# Reading a nanobody interface against an SRPBCC domain

A methionine on a helix of the target is the most distinctive residue of this site: a flexible, greasy side chain set among acidic neighbors. The target is an SRPBCC domain-containing protein, from a superfamily known for a helix-grip fold that often encloses a hydrophobic cavity. The binder is a nanobody, whose three CDR loops do most of the work.

Everything below, structures and binding outcomes alike, was computed from predicted interfaces; nothing has been measured in the laboratory.

Target sequence: MTVISTTPDREKLEMTVVAEFDASVDQVWQVWEDPRKLEKWWGPPTWPATFTTFEFTEGGKAEYHMTGPEGEKAPGYWRFEAIEENRRIRLLDGFATEDGSPNDQMPNMVMEMTLDEAGGKTKMTTVTKFNSLEELEQLLEMGMDEGMTLAMGQIDDLL

Starting nanobody: EVQLVESGGGLVQAGGSLGLSCSASGLRFRKYAMGWYRQAPGKQREFVARIDGFGQTFYADTVKGRFTISRDNAKNTVYLQMNSLKPEDTAVYYCSSDRQGDELYWGQGTLVTVSS

In silico complex, binder last:
Amino acid sequence: MTVISTTPDREKLEMTVVAEFDASVDQVWQVWEDPRKLEKWWGPPTWPATFTTFEFTEGGKAEYHMTGPEGEKAPGYWRFEAIEENRRIRLLDGFATEDGSPNDQMPNMVMEMTLDEAGGKTKMTTVTKFNSLEELEQLLEMGMDEGMTLAMGQIDDLL
Amino acid sequence: EVQLVESGGGLVQAGGSLGLSCSASGLRFRKYAMGWYRQAPGKQREFVARIDGFGQTFYADTVKGRFTISRDNAKNTVYLQMNSLKPEDTAVYYCSSDRQGDELYWGQGTLVTVSS
Repeated sequence: MTVISTTPDREKLEMTVVAEFDASVDQVWQVWEDPRKLEKWWGPPTWPATFTTFEFTEGGKAEYHMTGPEGEKAPGYWRFEAIEENRRIRLLDGFATEDGSPNDQMPNMVMEMTLDEAGGKTKMTTVTKFNSLEELEQLLEMGMDEGMTLAMGQIDDLL
Repeated sequence: EVQLVESGGGLVQAGGSLGLSCSASGLRFRKYAMGWYRQAPGKQREFVARIDGFGQTFYADTVKGRFTISRDNAKNTVYLQMNSLKPEDTAVYYCSSDRQGDELYWGQGTLVTVSS
């Protein structure tokens, strides 16, 4: 079982996803730092990701798109705010326009992933911070929690 | 039981416009991406447009710039505004709903005929 909990917090405007892997911290870290591995899980199975830019350093950016079953392109971007090797990534996650620039008409959010060793396994905690309760509710109604669960379920095949 | 019911089909001259709507029931509408597909006689069903819960839109190249998909979450309704219609747009148009990894649901279809 990869994802063990998904918990929204309406007071803090956060959603916390906890996943556990029968793998080392450095193995789990690689599925974030290697864009060819990241592409294999960062979208739900029906909407695989393609990363066209991946500057894995503090202040760097990522540009990607998810491709739907009919060839739809859903562009997104990251901006890395903190990277602590094998421990923590904080990034701005947002929707992009077709040219890869941030889409100001769509919400963005800050996502913080941490890795902890626990009993020979690795626990990955992903906290997503939303800008408002309205945006949190909208993303949950859209199925963000289910999408993240499906996406993270693909990580086991990469370890 | 999920039901998707299309309306608004009909006969229109080339260059004209037509608006389709699709009412959805039996699902948590905001959680579904909504879309339109079409099937001309003797051809495979093809993608036309999709709109997600945030209003992000996707279009097939053949309709981009001419068709506009939109949704009204309060009415559980998705729309397709079709402008600059061509005879090649003649087809039965199907409403669809999709939730990340779930099977698609389909309406019964509405016929659009574009005469030259």

Residues are numbered sequentially along each chain as shown, not by an antibody scheme.

## The starting interface

That methionine is the target's Met142. In the starting design, the binder's Phe54 (CDR2) packed on it and on the target's Phe95, Met106, Pro107, Gln138 and Leu139. Around this greasy patch the contacts were mostly charged. Binder Arg30 (CDR1) paired with target Glu141, Arg50 (CDR2) with Glu72, and Arg99 (CDR3) with Glu146. Binder Phe58 (CDR2) lay on the strand residues Glu72, Lys73 and Ala74, while framework residues Tyr37 and Phe47 covered Glu70.

## CDR1 and CDR2 over the helix and strand

The first variant was R30K + K31Y + G53A + Q56D. Its predicted binding was reduced, so the starting design remained the best. Arg30 had held a salt bridge with target Glu141, and the Lys31 side chain had hydrogen-bonded to the backbone of Leu140. Gly53 and Gln56 had made only light contacts. The new side chains could not be placed reliably, so the loss cannot be assigned to one change. One possibility is that the negative charge of Asp56 suited its largely nonpolar neighbors, Ala74, Pro75, Phe95 and Met106, poorly.

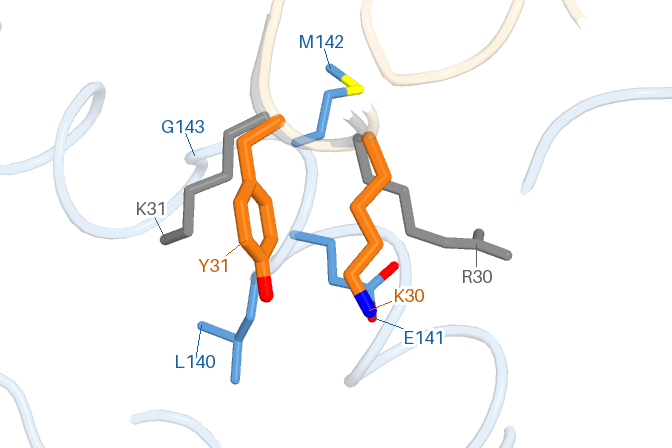
Close-up of K31Y and R30K, with old side chains in gray, new ones in orange and target residues Leu140, Glu141, Met142 and Gly143 in blue, the variant laid onto the earlier design's pose. Here and below, any dashes link polar atoms that lie close in one sampled model; a bond that most other predictions lack is treated as absent in the text.

The next variant, F58L + R99F, joined a CDR2 change to one in CDR3. It was computed to be unfavorable relative to the best design so far, which was kept. Phe58 had packed on target Glu72, Lys73 and Ala74, and Arg99 had formed a salt bridge with Glu146. No dependable contacts were predicted for either replacement. Phenylalanine has no charge to pair with Glu146, which may account for part of the loss, but the two changes were not separated.

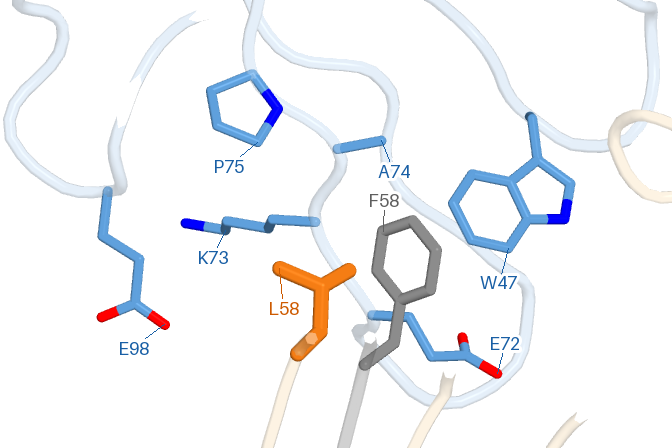
Close-up of F58L with target residues Trp47, Glu72, Lys73, Ala74, Pro75 and Glu98.

F58H then changed position 58 by itself. Predicted affinity fell, and the starting design still stood. The phenylalanine's packing on Glu72, Lys73 and Ala74 was replaced by a histidine with no clear placement. Histidine is smaller and more polar, so it probably gave up some nonpolar contact in these surroundings.

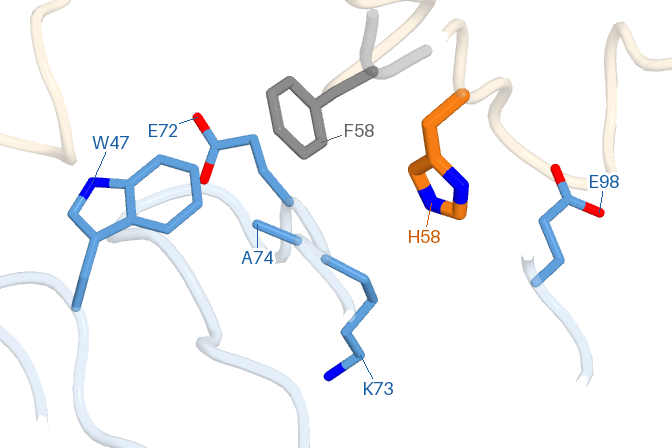
Close-up of F58H with target residues Trp47, Glu72, Lys73, Ala74 and Glu98.

G53L was another single change in CDR2. It was predicted to destabilize the complex, and it was not carried forward. Gly53 had only grazed target Gln138 and Met142, and Leu53 had no trustworthy position there. Since glycine has no side chain, the likeliest inference is that leucine's bulk was hard to fit so close to the helix.

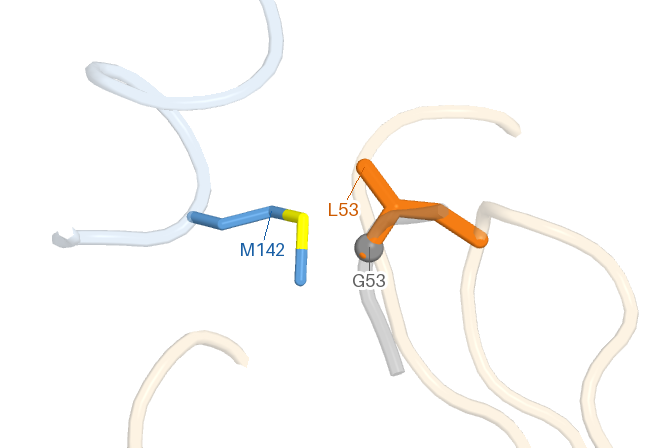
Close-up of G53L with target residue Met142.

D52Y altered the neighboring position. Predicted binding was again reduced, leaving the starting design in place. Asp52 had made only marginal contact with Met142, and the tyrosine's position was uncertain. The contacts are too thin to explain the result.

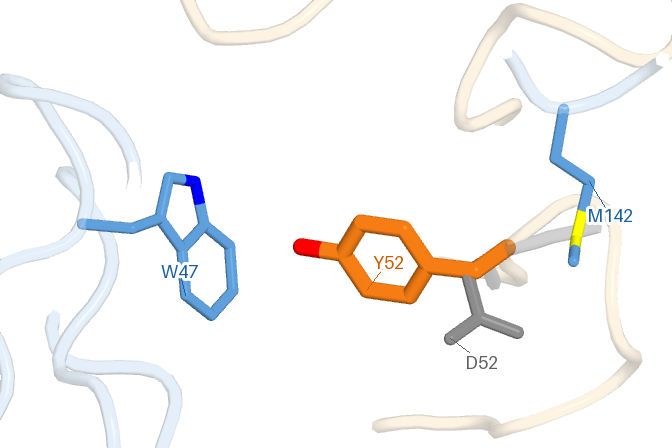
Close-up of D52Y with target residues Trp47 and Met142.

## The tip of CDR3

G101Y put a large aromatic side chain where the binder had none. Predicted binding improved, and this variant became the best design so far. Gly101 had no lasting contact with the target, whereas Tyr101 packed on Pro44, Gly147 and Leu150. The Gln100 side chain lost its hydrogen bond to the backbone of Gly147, but the added aromatic surface seems to have outweighed that.

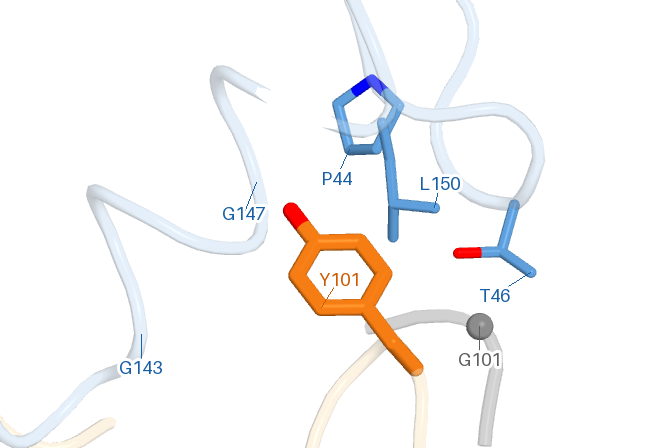
Close-up of G101Y with target residues Pro44, Thr46, Gly143, Gly147 and Leu150.

R30G + D52Y + G55D + Y101H was built on that design. Predicted affinity fell sharply, and the version with Tyr101 was retained. The changes touched Arg30's salt bridge with Glu141, Asp52's faint contact with Met142, and Tyr101's packing on Pro44, Gly147 and Leu150; Gly55 had no steady contact to lose. None of the new residues settled into a clear pose. Glycine cannot replace the charge of Arg30, a plausible contribution, though the four changes cannot be told apart.

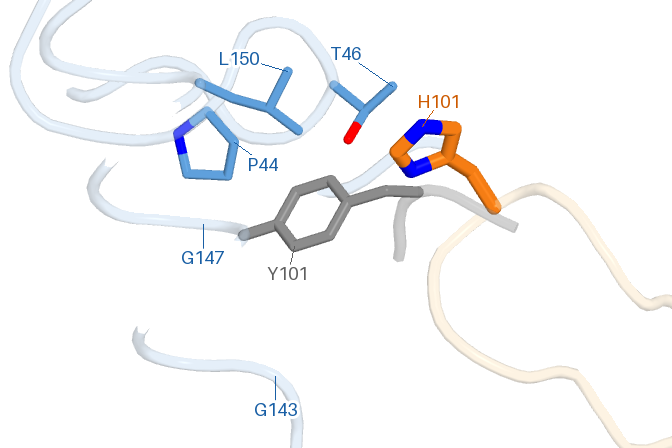
Close-up of Y101H with target residues Pro44, Thr46, Gly143, Gly147 and Leu150.

## Loops changed together

K31Y + Q56E + F58L + Q100M spread its changes over all three CDRs. It was computed to be strongly unfavorable, so the best design so far did not change. Before, Lys31 had packed on Glu141, Gln56 on Met106, and Phe58 on Trp47, Glu72, Lys73 and Ala74, while Gln100 had sat loosely near Pro44 and Thr46. The replacements had no reliable contacts. Leucine lacks the flat aromatic ring of Phe58, which may have mattered, but the blame cannot be divided.

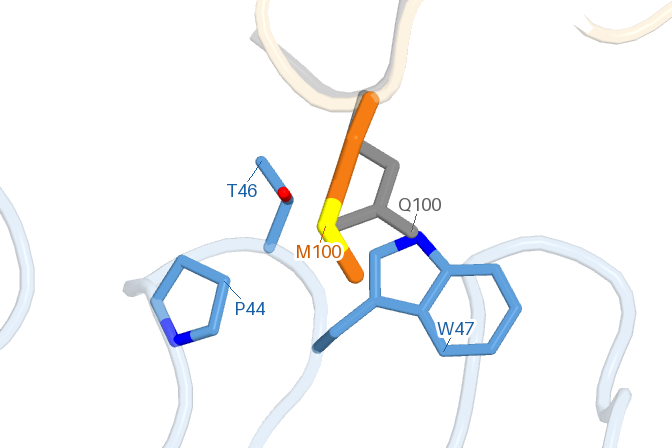
Close-up of Q100M with target residues Pro44, Thr46 and Trp47, the variant laid onto the earlier design's pose.

G55W + F58Y kept both changes within CDR2. It was predicted to destabilize the complex by a large margin and was set aside. Gly55 had no steady target contact, while Phe58 had packed on Trp47, Glu72, Lys73 and Ala74. Neither new ring was placed with confidence. Tryptophan is far bulkier than glycine, so crowding is a reasonable inference, although the pair was not separated.

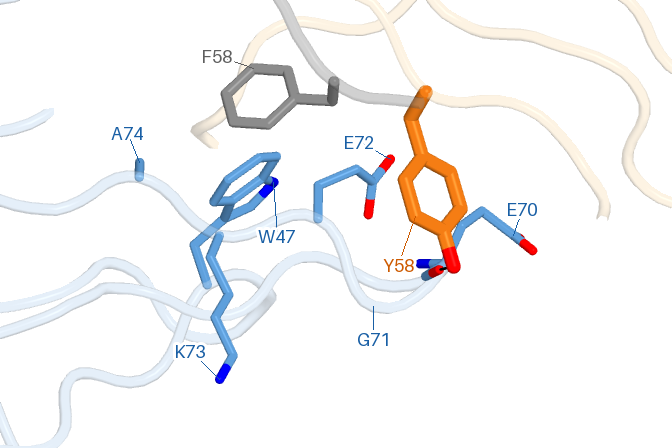
Close-up of F58Y with target residues Trp47, Glu70, Gly71, Glu72, Lys73 and Ala74.

K31Y + Q56R combined a CDR1 change with one in CDR2. Predicted affinity rose, and both changes were carried forward. Where Lys31 had packed on Glu141 alone, Tyr31 reached Gln138, Glu141 and Met142. Arg56 packed on Phe95 as well as Met106, and the Arg99 side chain gained a hydrogen bond to the backbone of Glu141. The broader contact surface probably helped, but the share owed to each change is unknown.

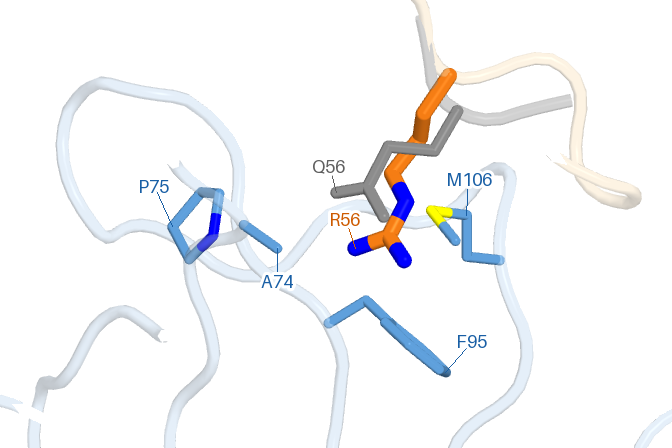
Close-up of Q56R with target residues Ala74, Pro75, Phe95 and Met106.

R28N + R50H + R99H + D102Y followed. Its predicted binding was greatly reduced, and the best design so far stayed as it was. Arg28 had formed a salt bridge with Glu141, but Asn28 made only slight contact. Arg50's salt bridge with Glu72 gave way to a hydrogen bond from His50. His99 still hydrogen-bonded to the backbone of Glu141, and Tyr102 packed on Glu146 and Leu150, where Asp102 had been a like charge near Glu146. The lost charge pairs probably outweighed the new packing.

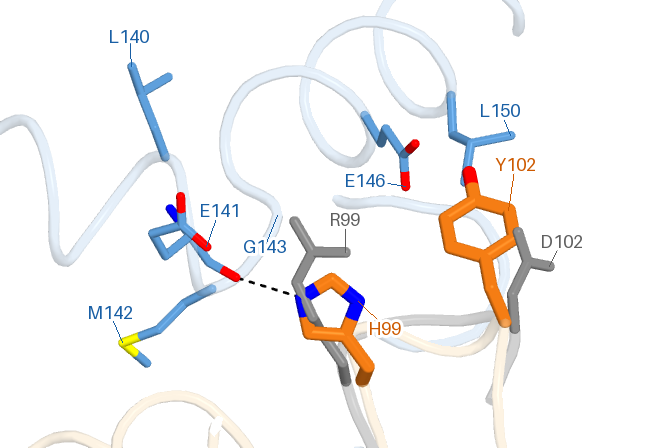
Close-up of R99H and D102Y with target residues Leu140, Glu141, Met142, Gly143, Glu146 and Leu150.

## The aromatic position in CDR1

Y31N tested position 31 alone. Predicted affinity dropped markedly, so Tyr31 was kept. The tyrosine had packed on Gln138, Glu141 and Met142; the asparagine had no dependable pose. Asparagine is small and polar, and the loss of the ring's broad surface is the likely reason.

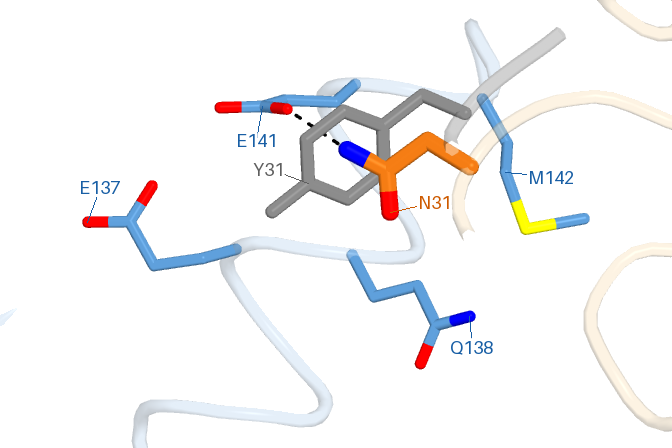
Close-up of Y31N with target residues Glu137, Gln138, Glu141 and Met142.

R56M + F58D + R99H + D102H returned to CDR2 and CDR3. It was computed to be far less favorable and was not adopted. At stake were Arg56's packing on Phe95 and Met106, Phe58's on Glu72, Lys73 and Ala74, and the Arg99 side chain's hydrogen bond to the backbone of Glu141. Asp102 had been an unfavorable negative charge near Glu146. The new side chains were not confidently placed. Asp58 would bring negative charge toward Glu72, one plausible cost among several.

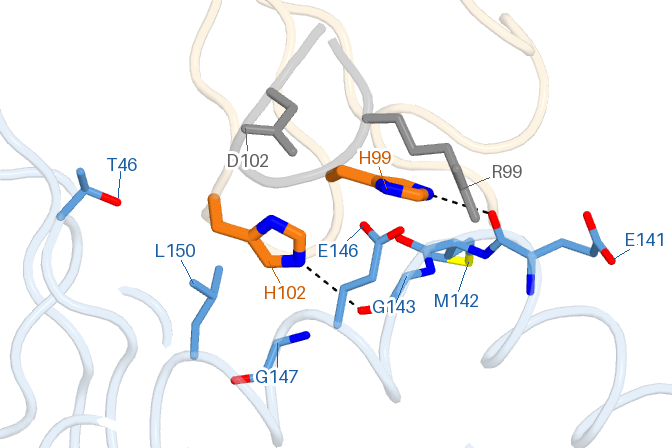
Close-up of R99H and D102H with target residues Thr46, Glu141, Met142, Gly143, Glu146, Gly147 and Leu150.

Y31G + F58V + R99L + Y101R changed all three CDRs. Predicted binding was again much reduced, and the best design so far held. The original residues had packed on the helix through Tyr31, on the strand through Phe58, and on Pro44, Gly147 and Leu150 through Tyr101, while Arg99 had bonded to the Glu141 backbone. No replacement offered a clear contact. Glycine removes the ring at position 31 entirely, which fits the loss seen with Y31N, but the other changes may have contributed.

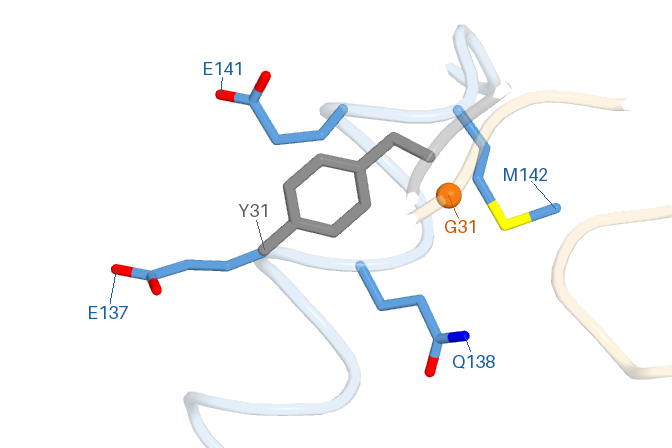
Close-up of Y31G with target residues Glu137, Gln138, Glu141 and Met142, the variant laid onto the earlier design's pose.

Y31F differed from the best design so far only by a hydroxyl group. Predicted binding was essentially unchanged, and Tyr31 was retained. Phe31 packed on the same Gln138, Glu141 and Met142, which suggests that the ring matters here and the hydroxyl adds little.

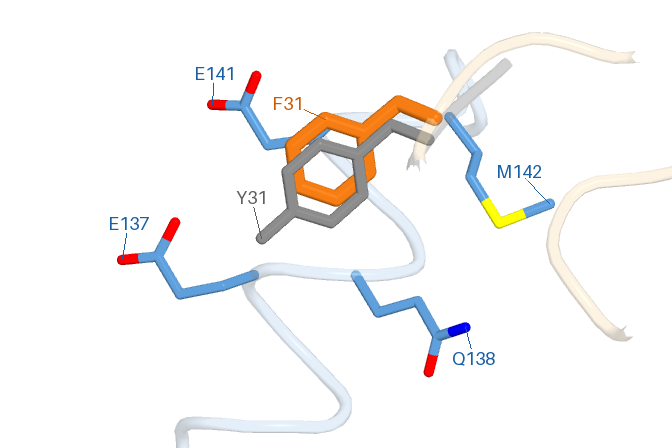
Close-up of Y31F with target residues Glu137, Gln138, Glu141 and Met142.

## CDR3 beside the acidic helix

Q100M was a single change in CDR3. It left predicted affinity about level, so Gln100 stayed. Glutamine had sat loosely near Met142, Gly143, Met144 and Gly147, while Met100 packed on Trp47 instead. One set of modest contacts seems to have been exchanged for another.

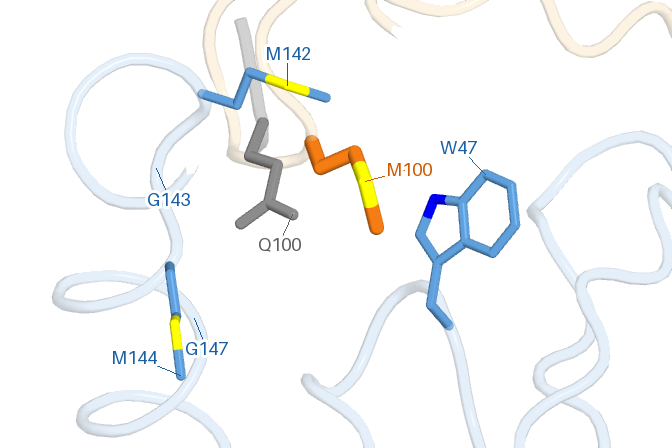
Close-up of Q100M with target residues Trp47, Met142, Gly143, Met144 and Gly147.

D102I replaced an acid with a nonpolar side chain. It was predicted to stabilize the complex, and it became the best design so far. Asp102 had been a like charge near Glu146; Ile102 packed on Glu146 and Leu150. The backbone of Gln100 gained hydrogen bonds to Thr46 and Trp47, and Tyr101 also packed on Thr46, while Arg56 lost its contact with Phe95. Relief of charge repulsion, together with the new packing, is the likely reason.

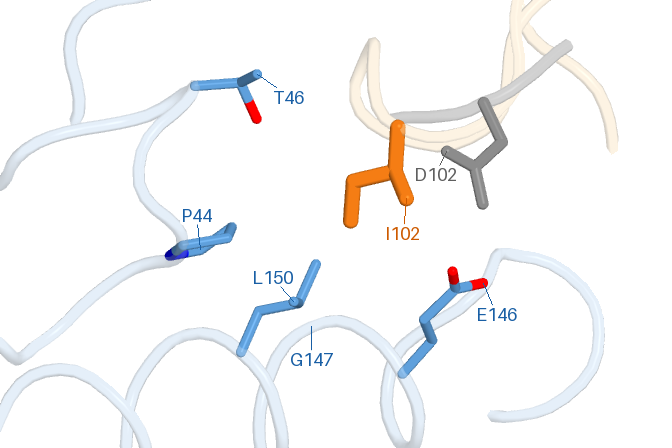
Close-up of D102I with target residues Pro44, Thr46, Glu146, Gly147 and Leu150.

## CDR1 and CDR2 revisited

R28T + R30K + G53A + F58H was made on the design carrying Ile102. Predicted binding improved, and all four changes were kept. Thr28 gave up Arg28's salt bridge with Glu141, and position 30 had no steady contact before or after. Ala53, however, packed on Met142. The His58 side chain hydrogen-bonded to the backbone of Glu70 and packed on Glu70 and Glu72, where Phe58 had by then touched only Glu72. The Gln100 side chain also gained a hydrogen bond to the backbone of Met142. These polar contacts may explain the gain, but the changes were not isolated. F58H alone had been unfavorable in the starting design, so its effect appears to depend on its surroundings.

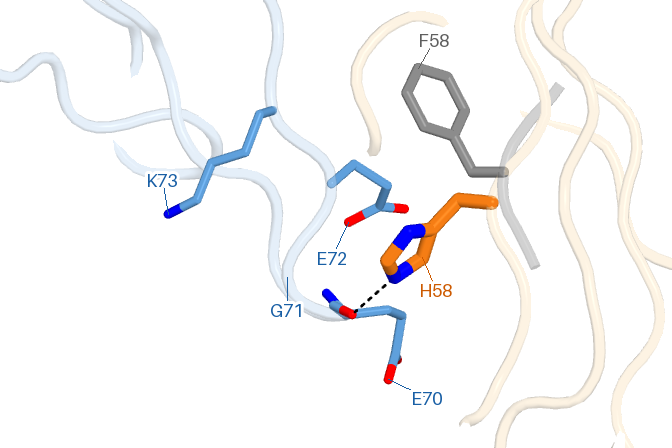
Close-up of F58H with target residues Glu70, Gly71, Glu72 and Lys73.

This last variant was the best overall, with predicted binding far better than that of the starting design. It carries R28T, R30K, K31Y, G53A, Q56R, F58H, G101Y and D102I.

Final nanobody: EVQLVESGGGLVQAGGSLGLSCSASGLTFKYYAMGWYRQAPGKQREFVARIDAFGRTHYADTVKGRFTISRDNAKNTVYLQMNSLKPEDTAVYYCSSDRQYIELYWGQGTLVTVSS

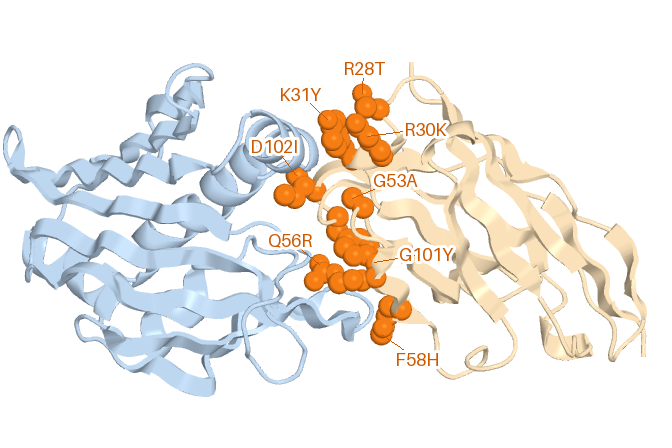
The whole final complex, with the target in pale blue, the binder in pale orange and the side chains that differ from the start shown as orange spheres.

## What this target wants from a binder

The predictions favor a binder that lays aromatic and nonpolar side chains on the greasy parts of the site and keeps positive charge for its acids. At position 31, an aromatic ring suits Gln138, Glu141 and Met142; tyrosine and phenylalanine were equivalent, and asparagine was much worse. At position 101, tyrosine was favored over glycine, and in the final model it packs on Thr46, Trp47, Pro69 and Glu72 and hydrogen-bonds to Glu72. At position 102, isoleucine was favored over aspartate, whose negative charge lay near Glu146.

Arginines at 50 and 99 pair with Glu72 and Glu146 in the final model. Replacing them coincided with losses, but always alongside other changes, so their importance is likely rather than shown. The same caution applies to Arg56, which arrived together with Tyr31. Phe54 packs on Met142 and its neighbors in both the starting and final models, though no variant tested it.

Space near Met142 appears limited: leucine at 53 was unfavorable, while alanine was accepted within a successful combination. Tyrosine at 52 was also unfavorable. Position 58 depends on context, with histidine losing alone at first and later appearing in a favorable group. Gln100 tolerated methionine, so its side chain seems less critical.

What the predictions advise against is added negative charge facing the target's acids, bulk where CDR2 runs close to the helix, and the loss of the ring at position 31.